Designing a nanobody against a DUF4942 domain-containing protein

The target is a DUF4942 domain-containing protein from Gammaproteobacteria: MIIEQFINEKITQIRAYITAVINHSLHYTELDKFVENTMAEWTLLQVSDETPNNARERVFWHIMHELSLHSANELDYDLYLKSEISTCLEFFSGTGSYPIDCIGWRPIP

The starting binder is a nanobody, numbered sequentially along its chain: QVQLVESGGGLVQPGGSLRLSCAASGFFKKFLLFNWYRQVPGQGLEWVTSIGDSGEEFYADSVKGRFTVSRDNPKSTVSLQMNSLKPEDTGVYYCMALSRLRFWKRHWGQGTQVTVSS

The two are predicted to dock like this:
Amino acid sequence: MIIEQFINEKITQIRAYITAVINHSLHYTELDKFVENTMAEWTLLQVSDETPNNARERVFWHIMHELSLHSANELDYDLYLKSEISTCLEFFSGTGSYPIDCIGWRPIP
Amino acid sequence: QVQLVESGGGLVQPGGSLRLSCAASGFFKKFLLFNWYRQVPGQGLEWVTSIGDSGEEFYADSVKGRFTVSRDNPKSTVSLQMNSLKPEDTGVYYCMALSRLRFWKRHWGQGTQVTVSS
């Protein structure tokens, strides 16, 4: 199975995690662990091409970058971060526009 | 500047144990993930284990139950306890840290040789 399947599965999962953390049905540390797990799995794929294949992948890496820089508990306190993440979720649902300030690059050396 | 220095490699008999250490200098910004890889003769790099900032541990099937990764935050070190060593564990072991910084930059050590032979 290829990179596209990995990305689509992780998009589905990260949407559920973020929603649950925002709704307080899941502790934020579970989202932090999900980010770590996803990065461990991505590293195993040994992908060397830094360019995402499409807009959905770019938005996925943007969220991953934000959640790597910020702890998931900041979703409770940082309205700018929450708004930015929510815009990304709306794009995934098909109801929102591509985020204007999206900086989505694959993790590579 | 981040530098990773591995130590603890050596020659050991089958069934023996070794403890590898990875010391991180300039560890001022938290890494998302610390990794151990090995270069086995005649093969490419093989992932062995990872430990996250949360302390969650991940293992390759070939080492589960025999290897234990751990993290000592005060000493800025990551360790790999290798028990019940087999000849197929022979290789150069590398520490790699995945930065939280933009683009998840990878930082590699220089490697330490582990040789398992009778």

All structures and binding effects described here are computed, and none is measured.

Q: Round 1 makes two replacements in the binder's CDR3 loop, L98F/R102I. What is the predicted effect?

A: It is negative. Both side chains are now hydrophobic, but neither this variant nor the starting design has a reliable placement on the target, so contacts cannot explain the result.

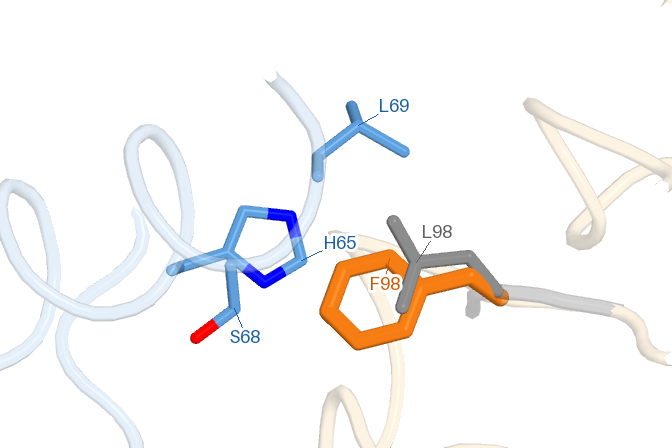
L98F is overlaid near target His65, Ser68 and Leu69, with the old side chain gray, the new one orange and target residues blue. The close-ups each come from a single predicted structure, whose polar contacts are dashed; some don't hold up in repeat predictions, and the text doesn't count them.

Q: How does L32F/F103L/R106Q, spanning CDR1 and CDR3, compare with the starting design?

A: The calculation disfavors it. An aromatic ring is added in one loop, and a ring and a charge leave the other, yet the binding position stays uncertain.

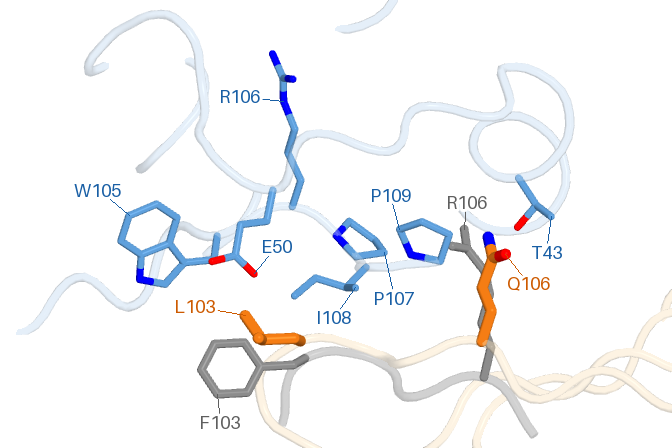
F103L and R106Q appear with target Trp105, Pro107, Ile108 and Pro109.

Q: What does F58L, in CDR2, do alone in round 3?

A: Its predicted effect is negative. With no dependable complex before or after, the loss cannot be traced to any contact of the ring.

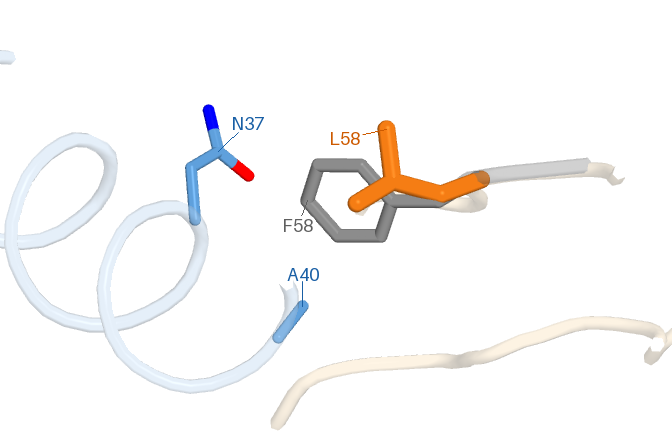
F58L is shown beside target Asn37 and Ala40.

Q: Round 4 tries R102S in CDR3. How does it fare?

A: It is disfavored. Exchanging a long, charged side chain for a small polar one yields no trustworthy contacts to interpret, and the starting design remains the best design so far.

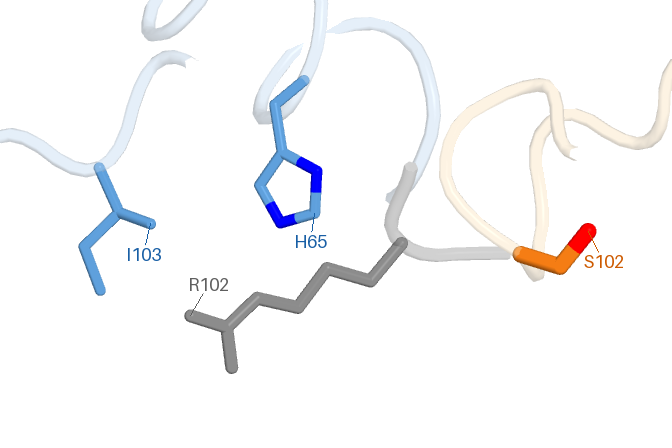
R102S is shown with target His65 and Ile103.

Q: What follows from L98W/R106S, both in CDR3, in round 5?

A: The predicted effect is strongly positive, and both replacements are carried forward. The previously unplaced binder now has a well-defined position. Its Trp98 lies against target Met39, Pro107, Ile108 and Pro109 and hydrogen-bonds to Thr43. Binder Ser106 hydrogen-bonds to the backbone of target Ile108 and touches Pro109. Tryptophan offers a broad nonpolar face plus a hydrogen-bond donor, which plausibly suits this patch, while serine can fit close to a backbone. The round does not separate their contributions.

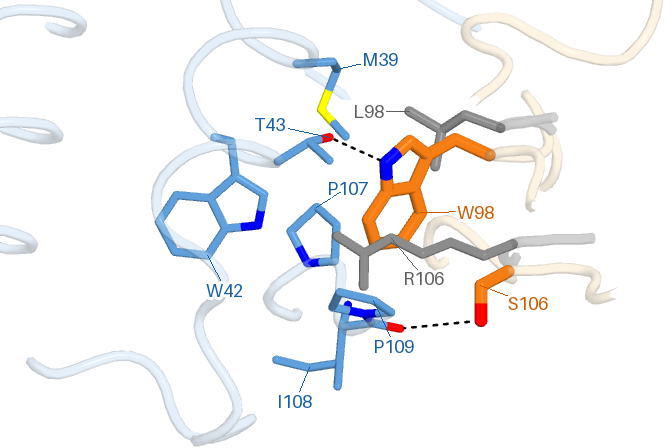
L98W and R106S appear with target Met39, Thr43, Pro107, Ile108 and Pro109.

Q: Round 6 adds E56Y in CDR2. What changes?

A: The predicted effect is neutral, and the replacement is not kept. Binder Glu56 only grazes target Lys33 and Asn37, and tyrosine only grazes target Glu36, suggesting a peripheral position.

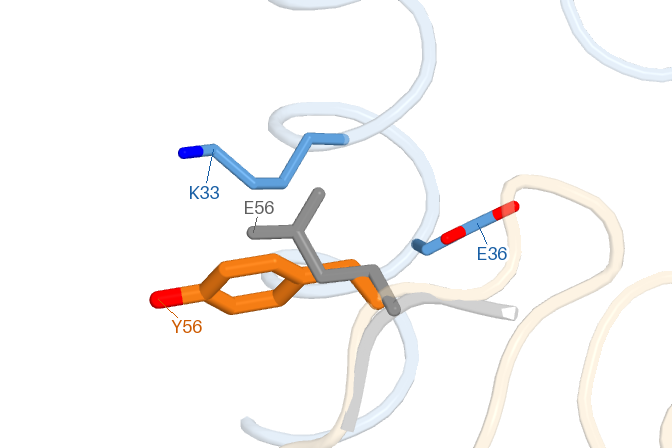
E56Y is overlaid near target Lys33 and Glu36.

Q: Round 7 alters all three CDR loops with L33G/G52L/F103L. What is the result?

A: The calculation strongly disfavors it. Beforehand, binder Leu33 rests on target Met39 and Ala40, binder Gly52 skims target Glu36, and binder Phe103 covers target Ile103 and Trp105. Afterward, no reliable placement remains. Lost hydrophobic surface may contribute, but no single replacement can be blamed.

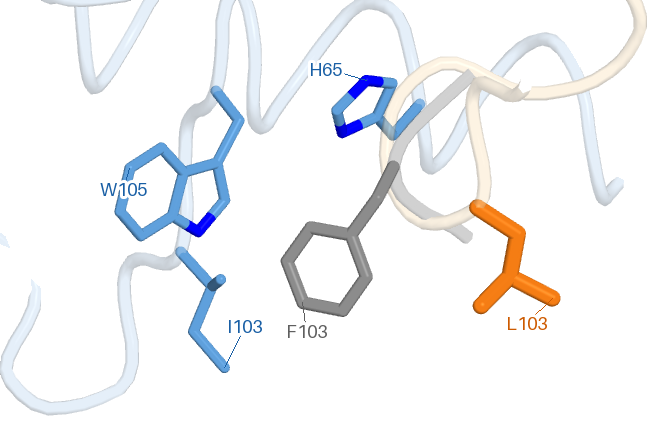
F103L is superimposed on the earlier complex near target His65, Ile103 and Trp105.

Q: What happens when F58A/W98F/W104Y changes three aromatic residues in CDR2 and CDR3?

A: The predicted effect is strongly negative, and the complex becomes uncertain. In the best design so far, binder Phe58 meets target Asn37 and Ala40, while binder Trp104 sits among target Met39, Met64, His65, Ser68 and Pro107. All three side chains shrink, and Phe98 lacks a donor for target Thr43, so several contacts may suffer together.

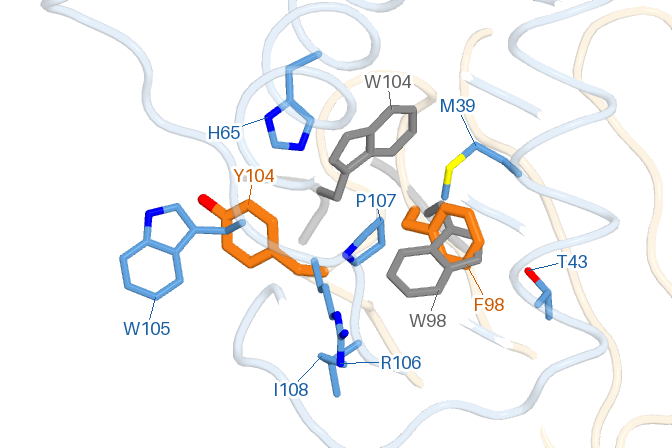
W104Y and W98F are superimposed on the earlier complex near target Met39, Thr43, His65 and Pro107.

Q: Round 9 combines G52L/D53R/F103L in CDR2 and CDR3. How does it compare?

A: It is disfavored. Binder Leu52 makes fuller contact with target Glu36 than glycine does, and binder Arg53 keeps the backbone hydrogen bond to that glutamate without forming a salt bridge. Binder Leu103 trades target Ile103 and Trp105 for His65 and a hydrogen bond to Ser68. Other contacts also rearrange, leaving the cause unclear.

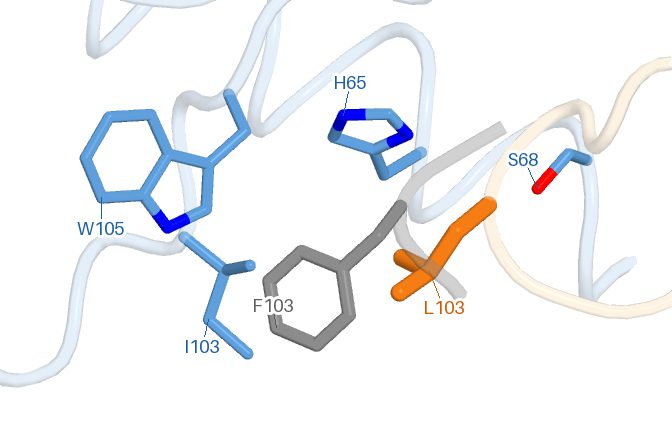
F103L is shown with target His65, Ser68, Ile103 and Trp105.

Q: What does the calculation make of W98L/W104F, in CDR3, in round 10?

A: It disfavors the pair. Binder Phe104 reaches the same target residues as tryptophan. Binder Leu98 keeps target Met39 and Pro109 but loses Pro107, Ile108 and the hydrogen bond to Thr43, which makes position 98 the likelier source of the loss.

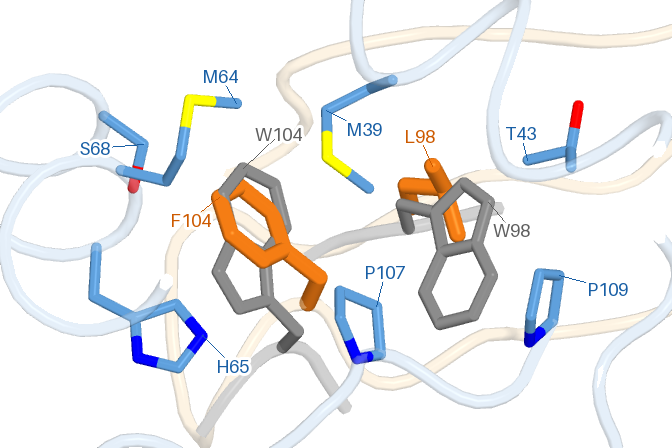
W104F and W98L appear with target Met39, Thr43, Met64, His65 and Pro109.

Q: Round 11 tries W98I/L101G in the same loop. What is the outcome?

A: The predicted effect is negative. Binder Ile98 retains only target Met39. Binder Gly101 exchanges leucine's faint contact with target Leu69 for a backbone hydrogen bond to His65, apparently too little to offset the missing tryptophan ring.

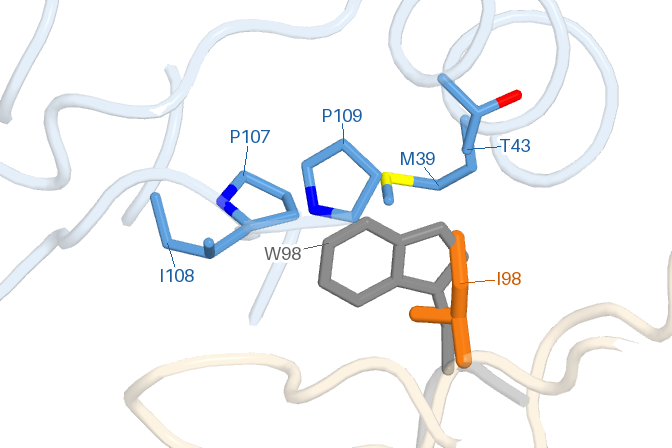
W98I is shown with target Met39, Thr43, Pro107, Ile108 and Pro109.

Q: How does N35G/G52Y/S106R, one replacement in each CDR, fare in round 12?

A: It is strongly disfavored, and the binder loses its defined position. Binder Asn35 and Gly52 start with only glancing contacts, to target Thr43 and Glu36, whereas binder Ser106 bonds to the target backbone at Ile108. Restoring the long arginine may disrupt that close fit, although the other replacements could also be responsible.

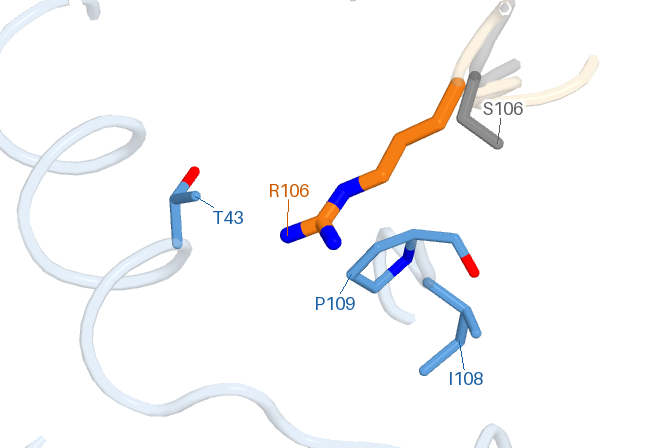
S106R is superimposed on the earlier complex near target Thr43, Ile108 and Pro109.

Q: Round 13 makes the CDR2 replacement G52L alone. What is its effect?

A: The predicted effect is positive, and Leu52 joins the best design so far. It rests against target Glu36, which glycine scarcely reaches. Binder Trp104 gains contact with target Val35 and a hydrogen bond to the Met64 backbone, and binder Arg100 bonds to the backbone of target Leu67. These gains seem to outweigh the lost bonds from binder Ser54 to target Glu36 and the lost contact of binder Phe58 with target Asn37. The setback in round 9 therefore points to D53R, F103L or their combination.

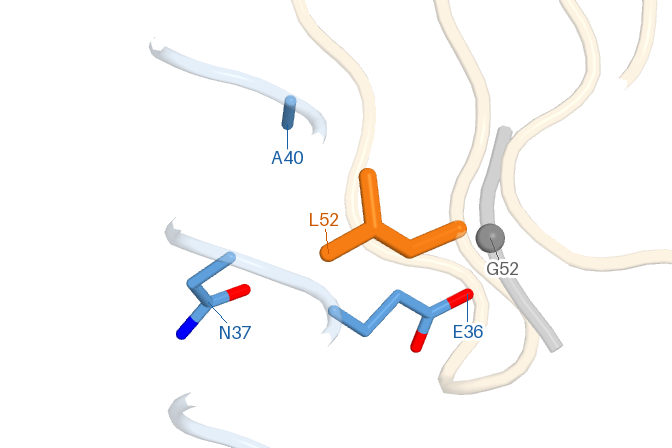
G52L is shown beside target Glu36, Asn37 and Ala40.

Q: What comes of L33K/R102V/S106M, in CDR1 and CDR3?

A: The calculation strongly disfavors it, and the binder sits differently. Its Lys33 gives up leucine's contacts with target Met39 and Ala40 for a salt bridge to Glu36 and a bond to the Ser68 backbone. Binder position 102 stays marginal, while binder Met106 meets target Met39 and Pro107 instead of Pro109 and bonds to Ile108 backbone to backbone. A charge may be ill suited to the nonpolar spot that Leu33 covers, and a new salt bridge need not mean a better design.

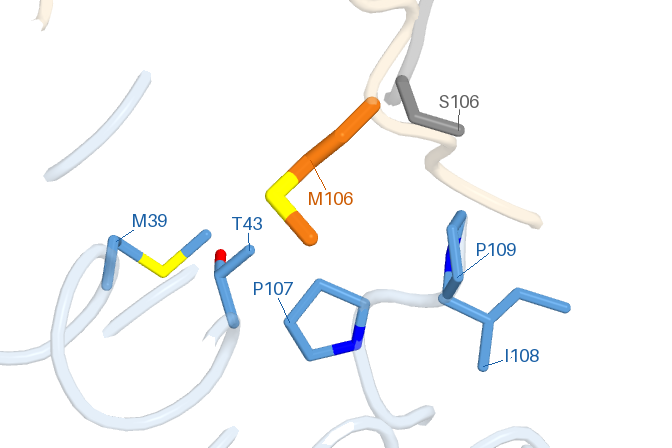
S106M is shown with target Met39, Pro107, Ile108 and Pro109.

Q: Round 15 pairs CDR2 and CDR3 replacements in D53R/W104M. What is predicted?

A: The effect is strongly negative. Binder Arg53 loses the backbone bond to target Glu36 and finds no stable partner. Binder Met104 keeps most of tryptophan's contacts, but not target Val35 or the bond to Met64. The binder shifts, gaining contacts at target Thr43 and Leu44 while losing some at Ala40, Leu67 and Pro109. Either replacement could drive this.

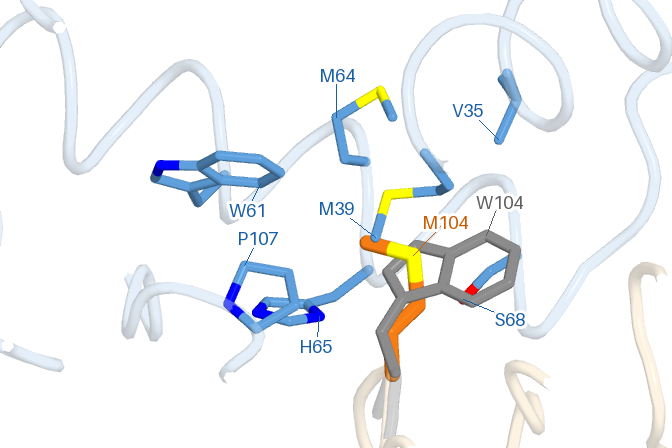
W104M appears among target Val35, Met39, Met64, His65, Ser68 and Pro107.

Q: How does D53K/F103I/W104F, in the same two loops, compare in round 16?

A: It is disfavored. Binder Lys53 preserves the backbone bond to target Glu36. Binder Ile103 keeps target His65 but loses target Ile103 and Trp105, and binder Phe104 loses target Val35 and the bond to Met64. A new contact between binder Leu32 and target Met39 apparently does not compensate.

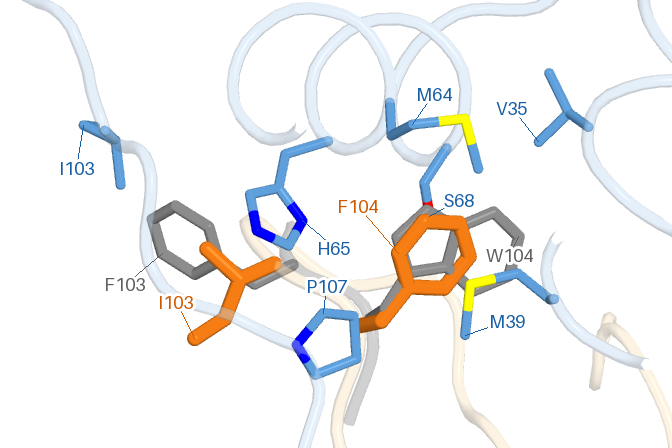
W104F and F103I appear with target Val35, Met64, His65 and Ile103.

Q: Round 17 exchanges three aromatic residues in CDR2 and CDR3 through F58L/F103L/W104M. What results?

A: The calculation favors the combination, and all three are kept. Binder Leu58 brushes target Ala40, where phenylalanine has no steady contact. Binder Leu103 holds target His65 and Ile103 but releases Trp105, and binder Met104 keeps the same partners as in round 15. Binder Asp53 gains contact with target Glu36, while binder Arg100 loses its bond to target Leu67. These contacts do not readily explain the gain. Each replacement also occurs in a disfavored variant, so context seems to matter, and suspicion in rounds 9 and 15 moves toward D53R.

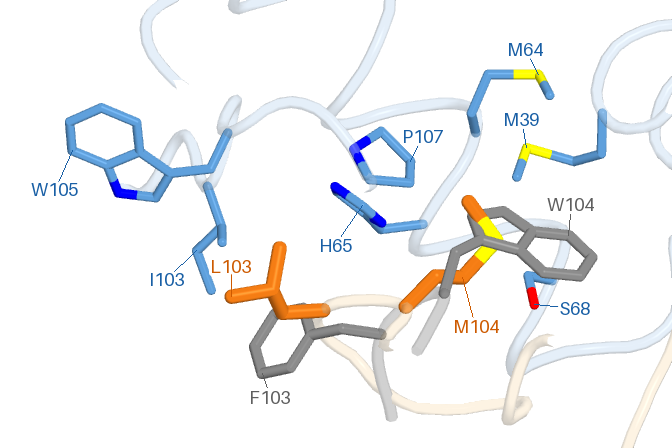
W104M and F103L appear with target Met39, Met64, His65, Ile103 and Trp105.

Q: What does N35K, in CDR1, do in round 18?

A: Its predicted effect is strongly negative. Binder Asn35 hardly touches target Thr43, yet with lysine the binder can no longer be placed reliably. Perhaps this position has no room for a long, charged side chain.

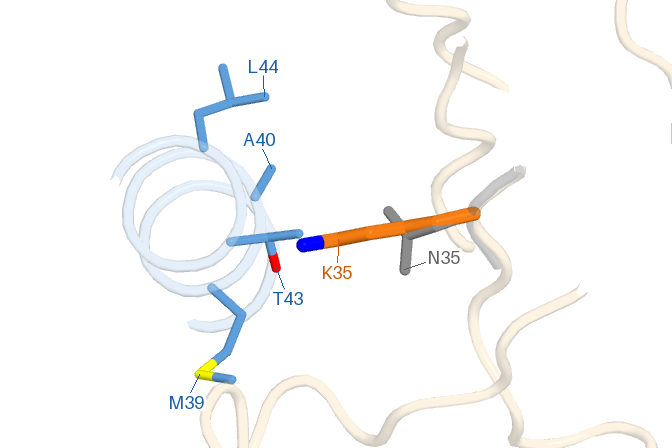
N35K is superimposed on the earlier complex near target Met39, Ala40, Thr43 and Leu44.

The best design overall comes from round 17 and carries G52L/F58L/L98W/F103L/W104M/R106S. The calculation strongly favors it over the start and models its interface with confidence.

Its sequence is: QVQLVESGGGLVQPGGSLRLSCAASGFFKKFLLFNWYRQVPGQGLEWVTSILDSGEELYADSVKGRFTVSRDNPKSTVSLQMNSLKPEDTGVYYCMAWSRLRLMKSHWGQGTQVTVSS

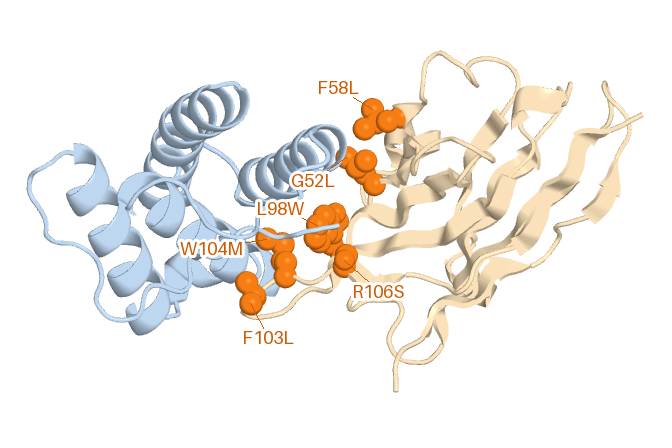
The whole complex shows the target in pale blue and the binder in pale orange, with side chains that differ from the start as orange spheres.

Against this target, the predictions favor a largely hydrophobic CDR3 supported by a few hydrogen bonds. At binder position 98 they favor tryptophan, which spans target Met39 and Pro107 to Pro109 and bonds to Thr43, paired with a small serine at 106 against the target's Ile108 backbone. Binder positions 103 and 104 suit nonpolar side chains around target Met64, His65 and Ile103, and these need not be aromatic. Binder Met96 and Trp108 add contact with target Pro109, binder Trp47 covers target Leu44, and binder Arg102 forms a salt bridge with target Glu66.

Along the target helix from Glu36 to Ala40, the predictions favor leucine at binder positions 33 and 52. They also favor keeping binder Asp53 despite the like charge on target Glu36: every variant with arginine or lysine there is disfavored, though always alongside other replacements. They argue against lysine at binder position 35 and, on evidence from combined replacements, against shrinking Trp98, lengthening Ser106 or exchanging Leu33 for glycine or lysine.